# Shaping a minibinder against a RelE/ParE family toxin

The target is a RelE/ParE family toxin from a type II toxin-antitoxin system of Bacillota.

Target sequence: MKVILHNALGEINDILKFTNNEREKTDILELLLSLIKDTQGTLESSKIKKIKAVDVKIYEVIKGSLRVFYTSYDGDIYIVHICRKQKNKTELKDIKLAEKRAKEIHRI

Starting minibinder: MKIKDGKVSFEELVAIMLELKEAYKNRGNKSTDEFWKTIFKAVEILLKADADEEEREEAVEILEKFLEKLKQ

Computed backbone of the complex, before any changes:
Amino acid sequence: MKVILHNALGEINDILKFTNNEREKTDILELLLSLIKDTQGTLESSKIKKIKAVDVKIYEVIKGSLRVFYTSYDGDIYIVHICRKQKNKTELKDIKLAEKRAKEIHRI
Amino acid sequence: MKIKDGKVSFEELVAIMLELKEAYKNRGNKSTDEFWKTIFKAVEILLKADADEEEREEAVEILEKFLEKLKQ
Repeated sequence: MKVILHNALGEINDILKFTNNEREKTDILELLLSLIKDTQGTLESSKIKKIKAVDVKIYEVIKGSLRVFYTSYDGDIYIVHICRKQKNKTELKDIKLAEKRAKEIHRI
Repeated sequence: MKIKDGKVSFEELVAIMLELKEAYKNRGNKSTDEFWKTIFKAVEILLKADADEEEREEAVEILEKFLEKLKQ
């Protein structure tokens, strides 16, 4: 199982550009390591949410000030969008972008 | 260290973990941008490595220990 960034996000090193401070960098690192350890596609963390209002399976994780959206395809995890948690509710624009990118990975 | 064909040997994984160890031992390690780039390079190599489950688990443990030290 691999963890891959959608083309729009770049390579793993490029993920640092979405961070503003060391806490956010440690939060993202911790998330990446957690995703690598989740070898069976079991998404049972209390901070992982399935988004039900879309045509493709998308999961959201909140780590500190960041929201990270990912989808699972062919046994691999694809990170499709990263944004800041500015409100308690996930914004529709972020869900739509994550959905668009997840559909590209699922080829639908 | 670049991964051209999408696979990384175990030797490359060991090399990046040693590079991380050396970067941490430097007294000038104040979580500079270079240090963070090295950490995320190691994550990239781990994600692309053709390593067995045990080797992968060891590398994750090393990175988790670095993370915990950075939080102190």

Every structure and change in binding described here is computed, not measured.

## The binder's third helix

The first mutant carries R56K, in helix 3, where the binder's Arg56 only grazes target Ile36. This variant is a keeper: it is predicted to bind better than the starting design and becomes the reference, the design to beat. Lys56 makes no lasting contact. Elsewhere, binder Lys37 settles against target Leu16, and binder Leu47 leaves target Ile12. These changes do not clearly explain the gain.

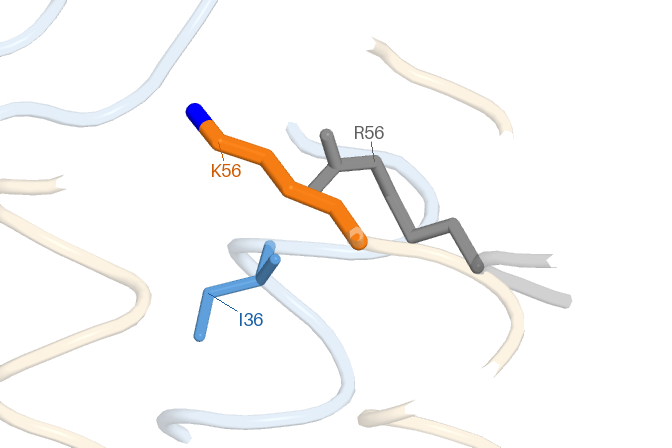
R56K near target Ile36, with the old side chain gray, the new one orange and the target blue. In every panel, a dashed line is a polar contact in that particular model; the text counts only contacts that most of the models share.

L67F replaces a helix 3 leucine that rests against target Thr26, Leu29 and Glu30. Against the reference, this mutant loses heavily on predicted affinity. Phe67 touches target Leu29 and Leu33, and the binder shifts position. The rigid ring probably cannot fit the space that leucine fills.

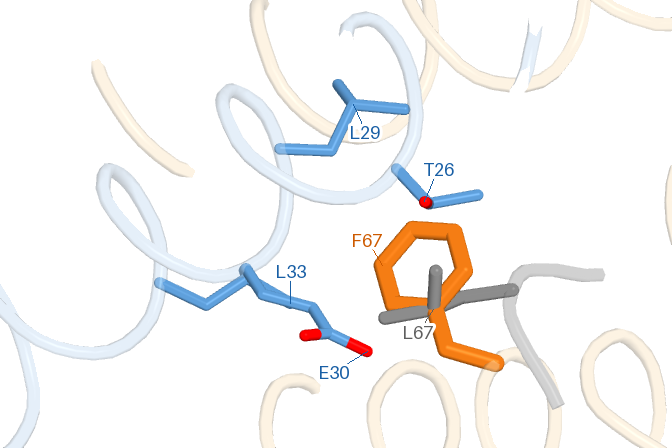
L67F beside target Thr26, Leu29, Glu30 and Leu33.

K71R alters a helix 3 lysine that lies against target Thr26 and forms a salt bridge with Glu30. Predicted affinity goes down. Arg71 keeps both interactions and adds a salt bridge to target Asp27, so its contacts do not explain the loss. An extra charge pair need not be an improvement.

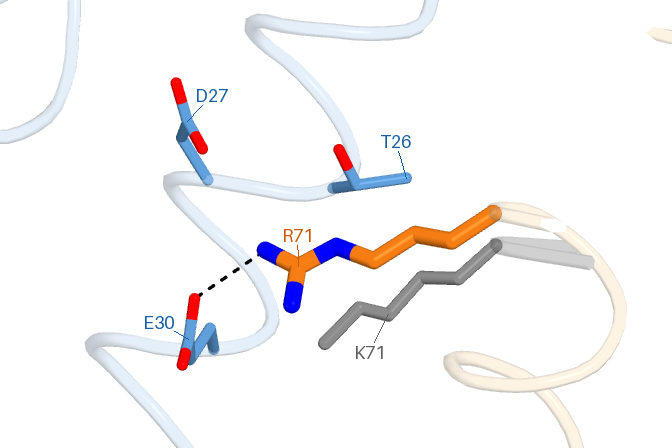
K71R beside target Thr26, Asp27 and Glu30.

## The aromatic stretch of helix 2 and its surroundings

F40T replaces a helix 2 ring nestled among target Ile12, Ile15, Leu16, Lys25, Ile28 and Leu29. The substitution is harmful to modelled binding. Thr40 reaches only target Ile12 and Leu16, and the binder moves. A small, polar side chain likely leaves too much of this hydrophobic patch uncovered.

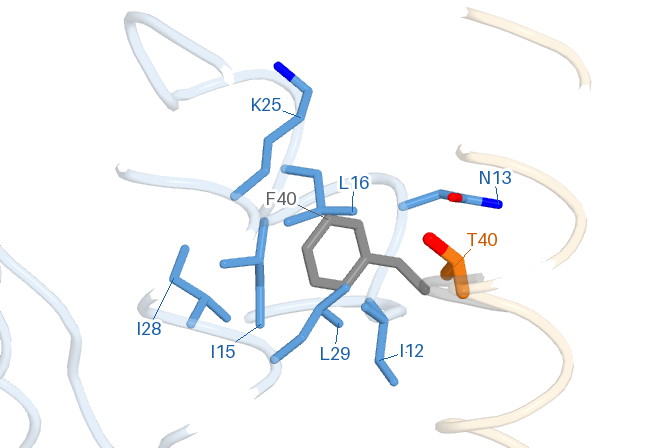
F40T among target Ile12, Ile15, Leu16, Lys25, Ile28 and Leu29.

The next mutant combines W36L, K37R and E44D in helix 2. Binder Trp36 lies across target Leu16, Lys25, Thr26 and Leu29, and binder Lys37 also touches that Leu16. Binder Glu44 meets target Glu11 and Ile12, hydrogen bonding to the latter's backbone. This variant is one to drop, with far worse predicted binding.

In the shifted complex, Leu36 touches target Glu22 and Lys25, Arg37 has no stable partner, and Asp44 meets target Ile12 without the hydrogen bond. Lost packing is a plausible cause, but the substitutions cannot be judged separately here.

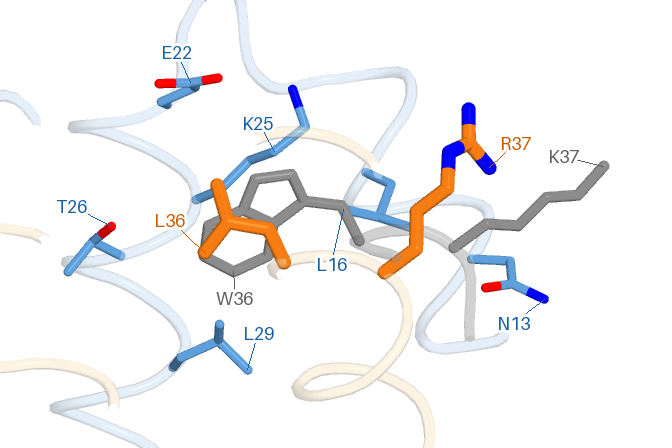
W36L and K37R near target Leu16, Glu22, Lys25, Thr26 and Leu29.

W36F, L67Y and L70F come together. Binder Trp36 and Leu67 both contact target Thr26 and Leu29, while Leu70, in binder helix 3, just brushes that threonine. The mutant loses to the reference by a wide margin in predicted affinity. It cannot be placed reliably on the target, so there are no new contacts to interpret.

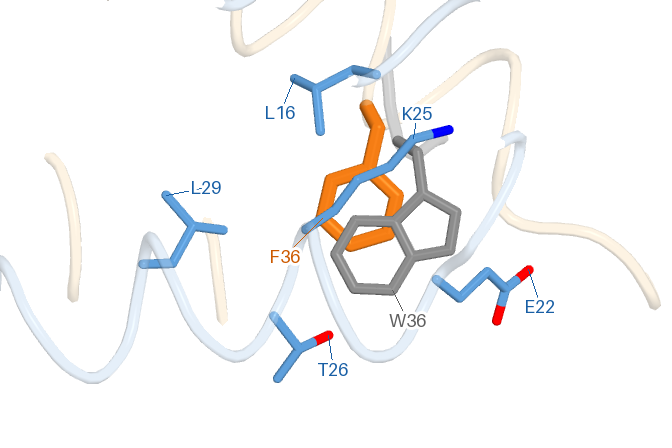
W36F with target Leu16, Glu22, Lys25, Thr26 and Leu29.

Another mutant joins S31D, E44D and K56L. Neither Ser31, in a binder loop, nor binder Lys56 holds a lasting contact, whereas Glu44 bonds to the backbone of target Ile12. Predicted affinity falls sharply, and no dependable arrangement of the complex emerges. Aspartate may be too short for that bond, though either accompanying substitution could also be responsible.

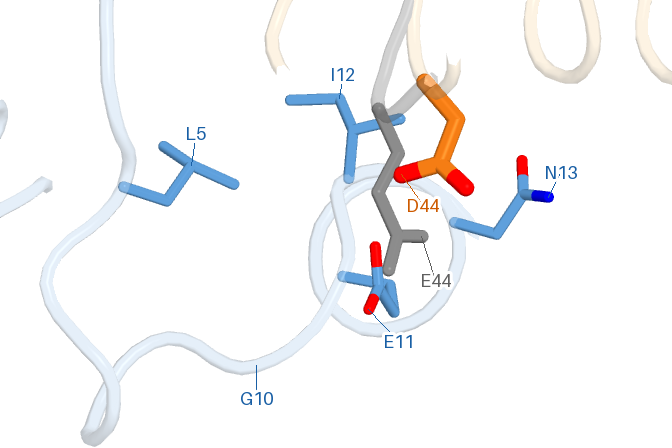
E44D near target Leu5, Gly10, Glu11, Ile12 and Asn13.

W36L now appears alone, removing the ring that spans target Leu16, Lys25, Thr26 and Leu29. It is very harmful to predicted binding, and the binder's placement becomes uncertain. Tryptophan's broad, flat surface probably covers both the leucines and the carbon-rich parts of their polar neighbours as smaller side chains cannot. That would also fit the poor combinations containing Leu36 or Phe36.

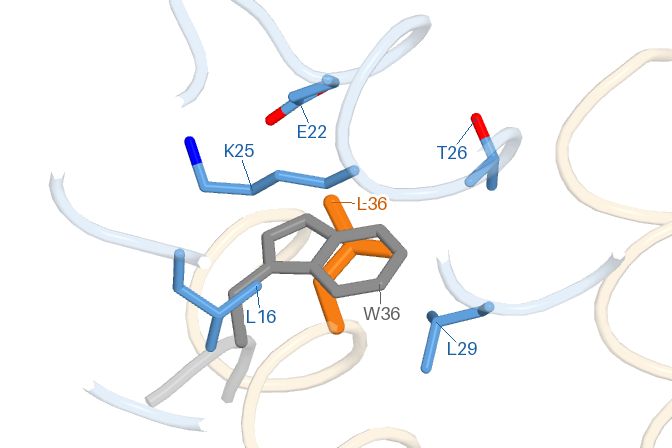
W36L with target Leu16, Glu22, Lys25, Thr26 and Leu29.

## Along helices 2 and 3

K37Y, L46M and L70M span both helices. Binder Lys37 rests on target Leu16, binder Leu46 rests on target Ile36, and binder Leu70 skims target Thr26. The variant is discarded, as it is expected to bind far worse. Tyr37 meets target Asn13 instead, Met46 only grazes target Leu33 and Ile36, and Met70 has no regular contact. Several small losses of packing may be adding up.

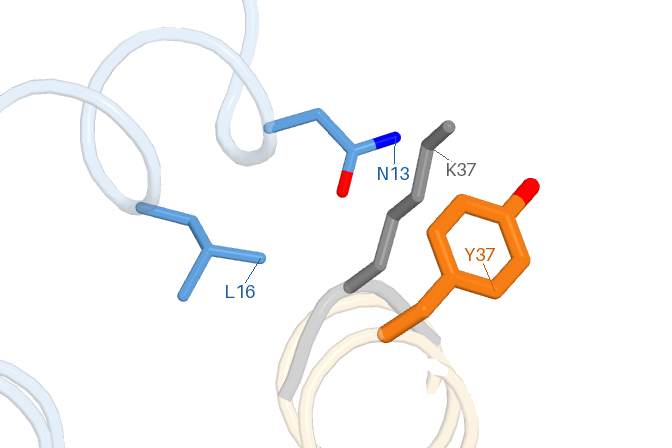
K37Y beside target Asn13 and Leu16.

K37L changes only the binder lysine that leans on target Leu16. Against the reference, it loses on computed affinity. Leu37 scarcely reaches that residue. Lysine's long, unbranched stem may suit this contact, which the arginine and tyrosine mutants also fail to keep. A more hydrophobic residue does not necessarily pack better.

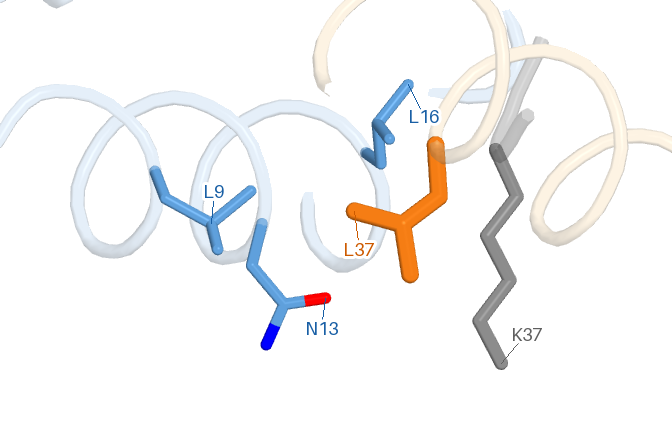
K37L near target Leu9, Asn13 and Leu16.

E44M replaces the glutamate that touches target Glu11 and Ile12 and bonds to the Ile12 backbone. Predicted affinity declines. Met44 lies against target Leu5 instead. Methionine lacks the carboxylate and aspartate has less reach, so glutamate may offer the best mix of length and polarity here.

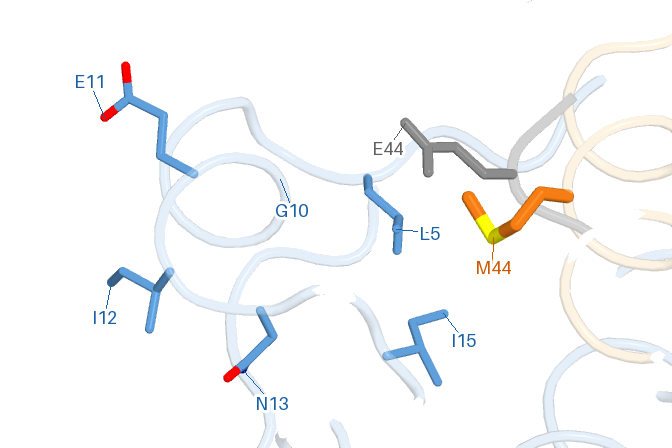
E44M near target Leu5, Glu11, Ile12 and their neighbours.

L67N puts an amide in place of the leucine contacting target Thr26, Leu29 and Glu30. The substitution does great harm to modelled binding. Asn67 retains only target Leu29, the binder shifts, and its Phe40 loses contact with that same leucine. Together with L67F, this suggests that the site needs both leucine's shape and its nonpolar character.

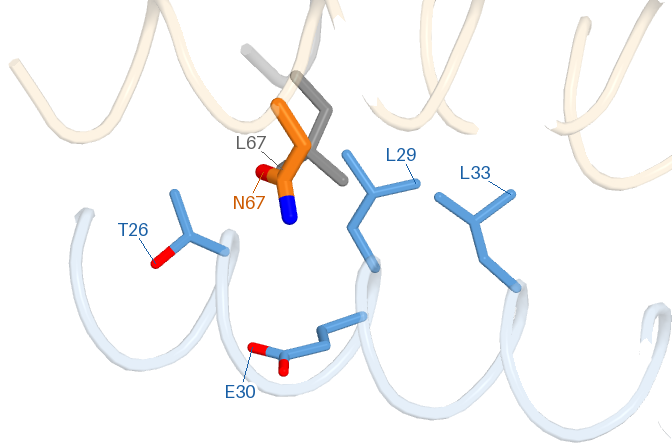
L67N beside target Thr26, Leu29, Glu30 and Leu33.

## The ends of helix 2 and the periphery

T32L, L47M and K71R are made together. At the start of helix 2, binder Thr32 brushes target Glu22, and near its end Leu47 contacts target Val3, Leu5 and Ile36. Binder Lys71 touches target Thr26 and pairs with Glu30. This variant is a keeper, predicted to bind better, and all three substitutions enter the reference.

Binder Leu32 still only brushes target Glu22. Met47 keeps the old contacts, adds target Leu32 and forms a backbone-to-backbone hydrogen bond with target Val3. Arg71 bridges to target Asp27 and Glu30 and hydrogen bonds to Thr26, though it sits near the target's like-charged Arg23. Binder Lys56 also gains a bond to the backbone of target Met1. Flexible methionine may seat the helix better against the target's strand, but no mutant isolates it, and K71R alone is predicted to be unfavorable. The gain belongs to the combination.

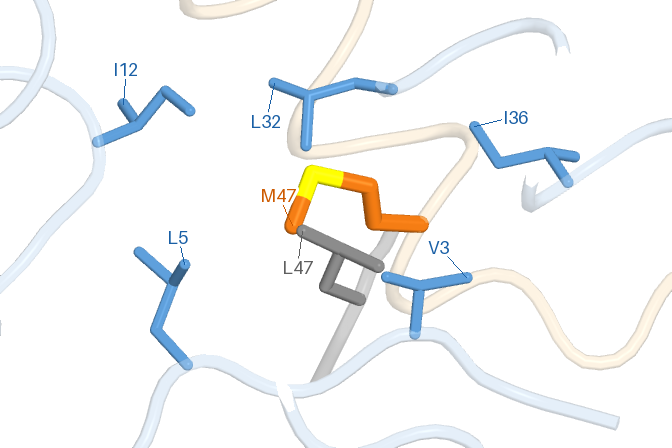
L47M among target Val3, Leu5, Ile12, Leu32 and Ile36.

V43L enlarges a helix 2 valine that sits against target Leu29, Leu32 and Leu33. The mutant loses to the new reference on predicted affinity. Leu43 touches target Ile12 and Leu32, and the binder is displaced. Its Phe10 gains contacts, but its Trp36 and Lys37 leave target Leu16 and its Phe40 leaves target Ile15. The added bulk probably levers these neighbours away.

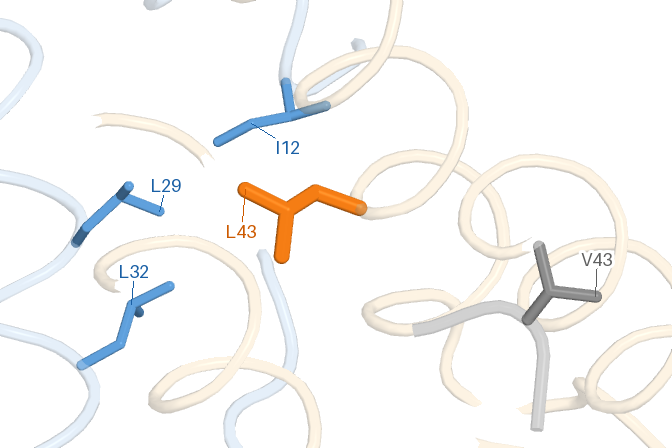
V43L near target Ile12, Leu29 and Leu32, with the old binder overlaid on the new pose.

K21F lies in helix 1, where binder Lys21 has no sustained contact with the target. Predicted affinity goes up, and the substitution joins the reference. Phe21 makes no sustained contact either, although the bond from binder Glu44 to the target's Ile12 backbone shows up again. The effect may be indirect, and the contacts do not establish its cause.

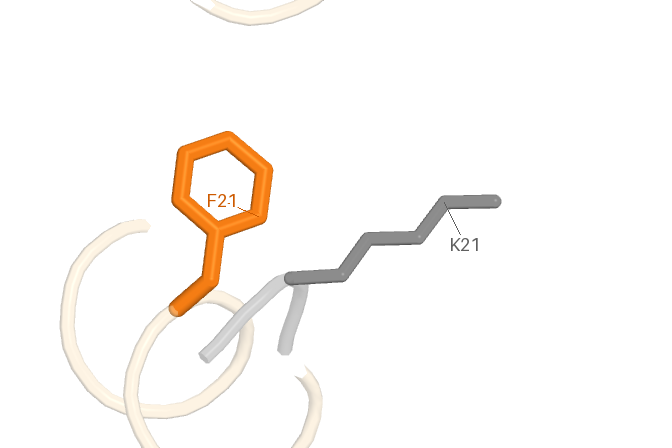
K21F, with the old binder overlaid on the new pose and no target residue close enough to draw.

D50E lengthens a binder loop aspartate that forms a salt bridge with target Lys2. For predicted binding it is essentially inconsequential, and the reference keeps Asp50. Glu50 preserves the bridge and also lies against the lysine, while binder Glu44 loses its hydrogen bond to the target backbone. Either acid appears able to serve here.

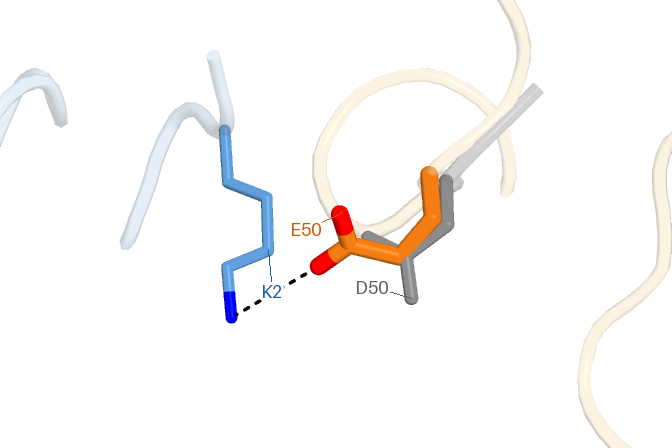
D50E beside target Lys2.

## The interface as a whole

The best design carries K21F, T32L, L47M, R56K and K71R. It is predicted to bind far better than the starting design, and its interface is modelled with confidence.

Final sequence: MKIKDGKVSFEELVAIMLELFEAYKNRGNKSLDEFWKTIFKAVEILMKADADEEEKEEAVEILEKFLEKLRQ

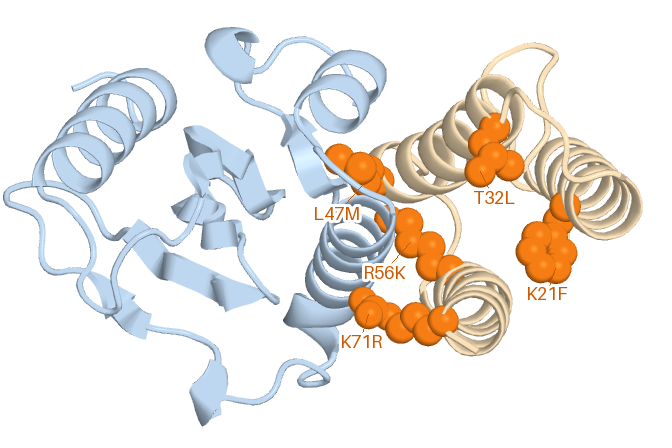
The final complex, with the target pale blue, the binder pale orange and the side chains that differ from the start as orange spheres.

The predictions favor a closely fitted hydrophobic face over target Ile12, Leu16, Leu29, Leu32, Leu33 and Ile36. On the binder, that means broad rings at Trp36 and Phe40, a compact Val43 and a leucine at 67, supported by Ile39, Val60 and Leu63. Met47, favored as part of a combination, extends this face to target Val3 and Leu5.

Around that core, the favored binder keeps Lys37 against target Leu16 and Glu44 within reach of the target's Ile12 backbone. Its charges complement the target's: an acid at 50 meets target Lys2, Glu64 meets target Lys37, and Arg71 meets target Asp27 and Glu30.

The predictions argue against shrinking the binder's rings at 36 and 40, enlarging 43, placing an aromatic or polar residue at 67, or trading Lys37 and Glu44 for hydrophobic side chains.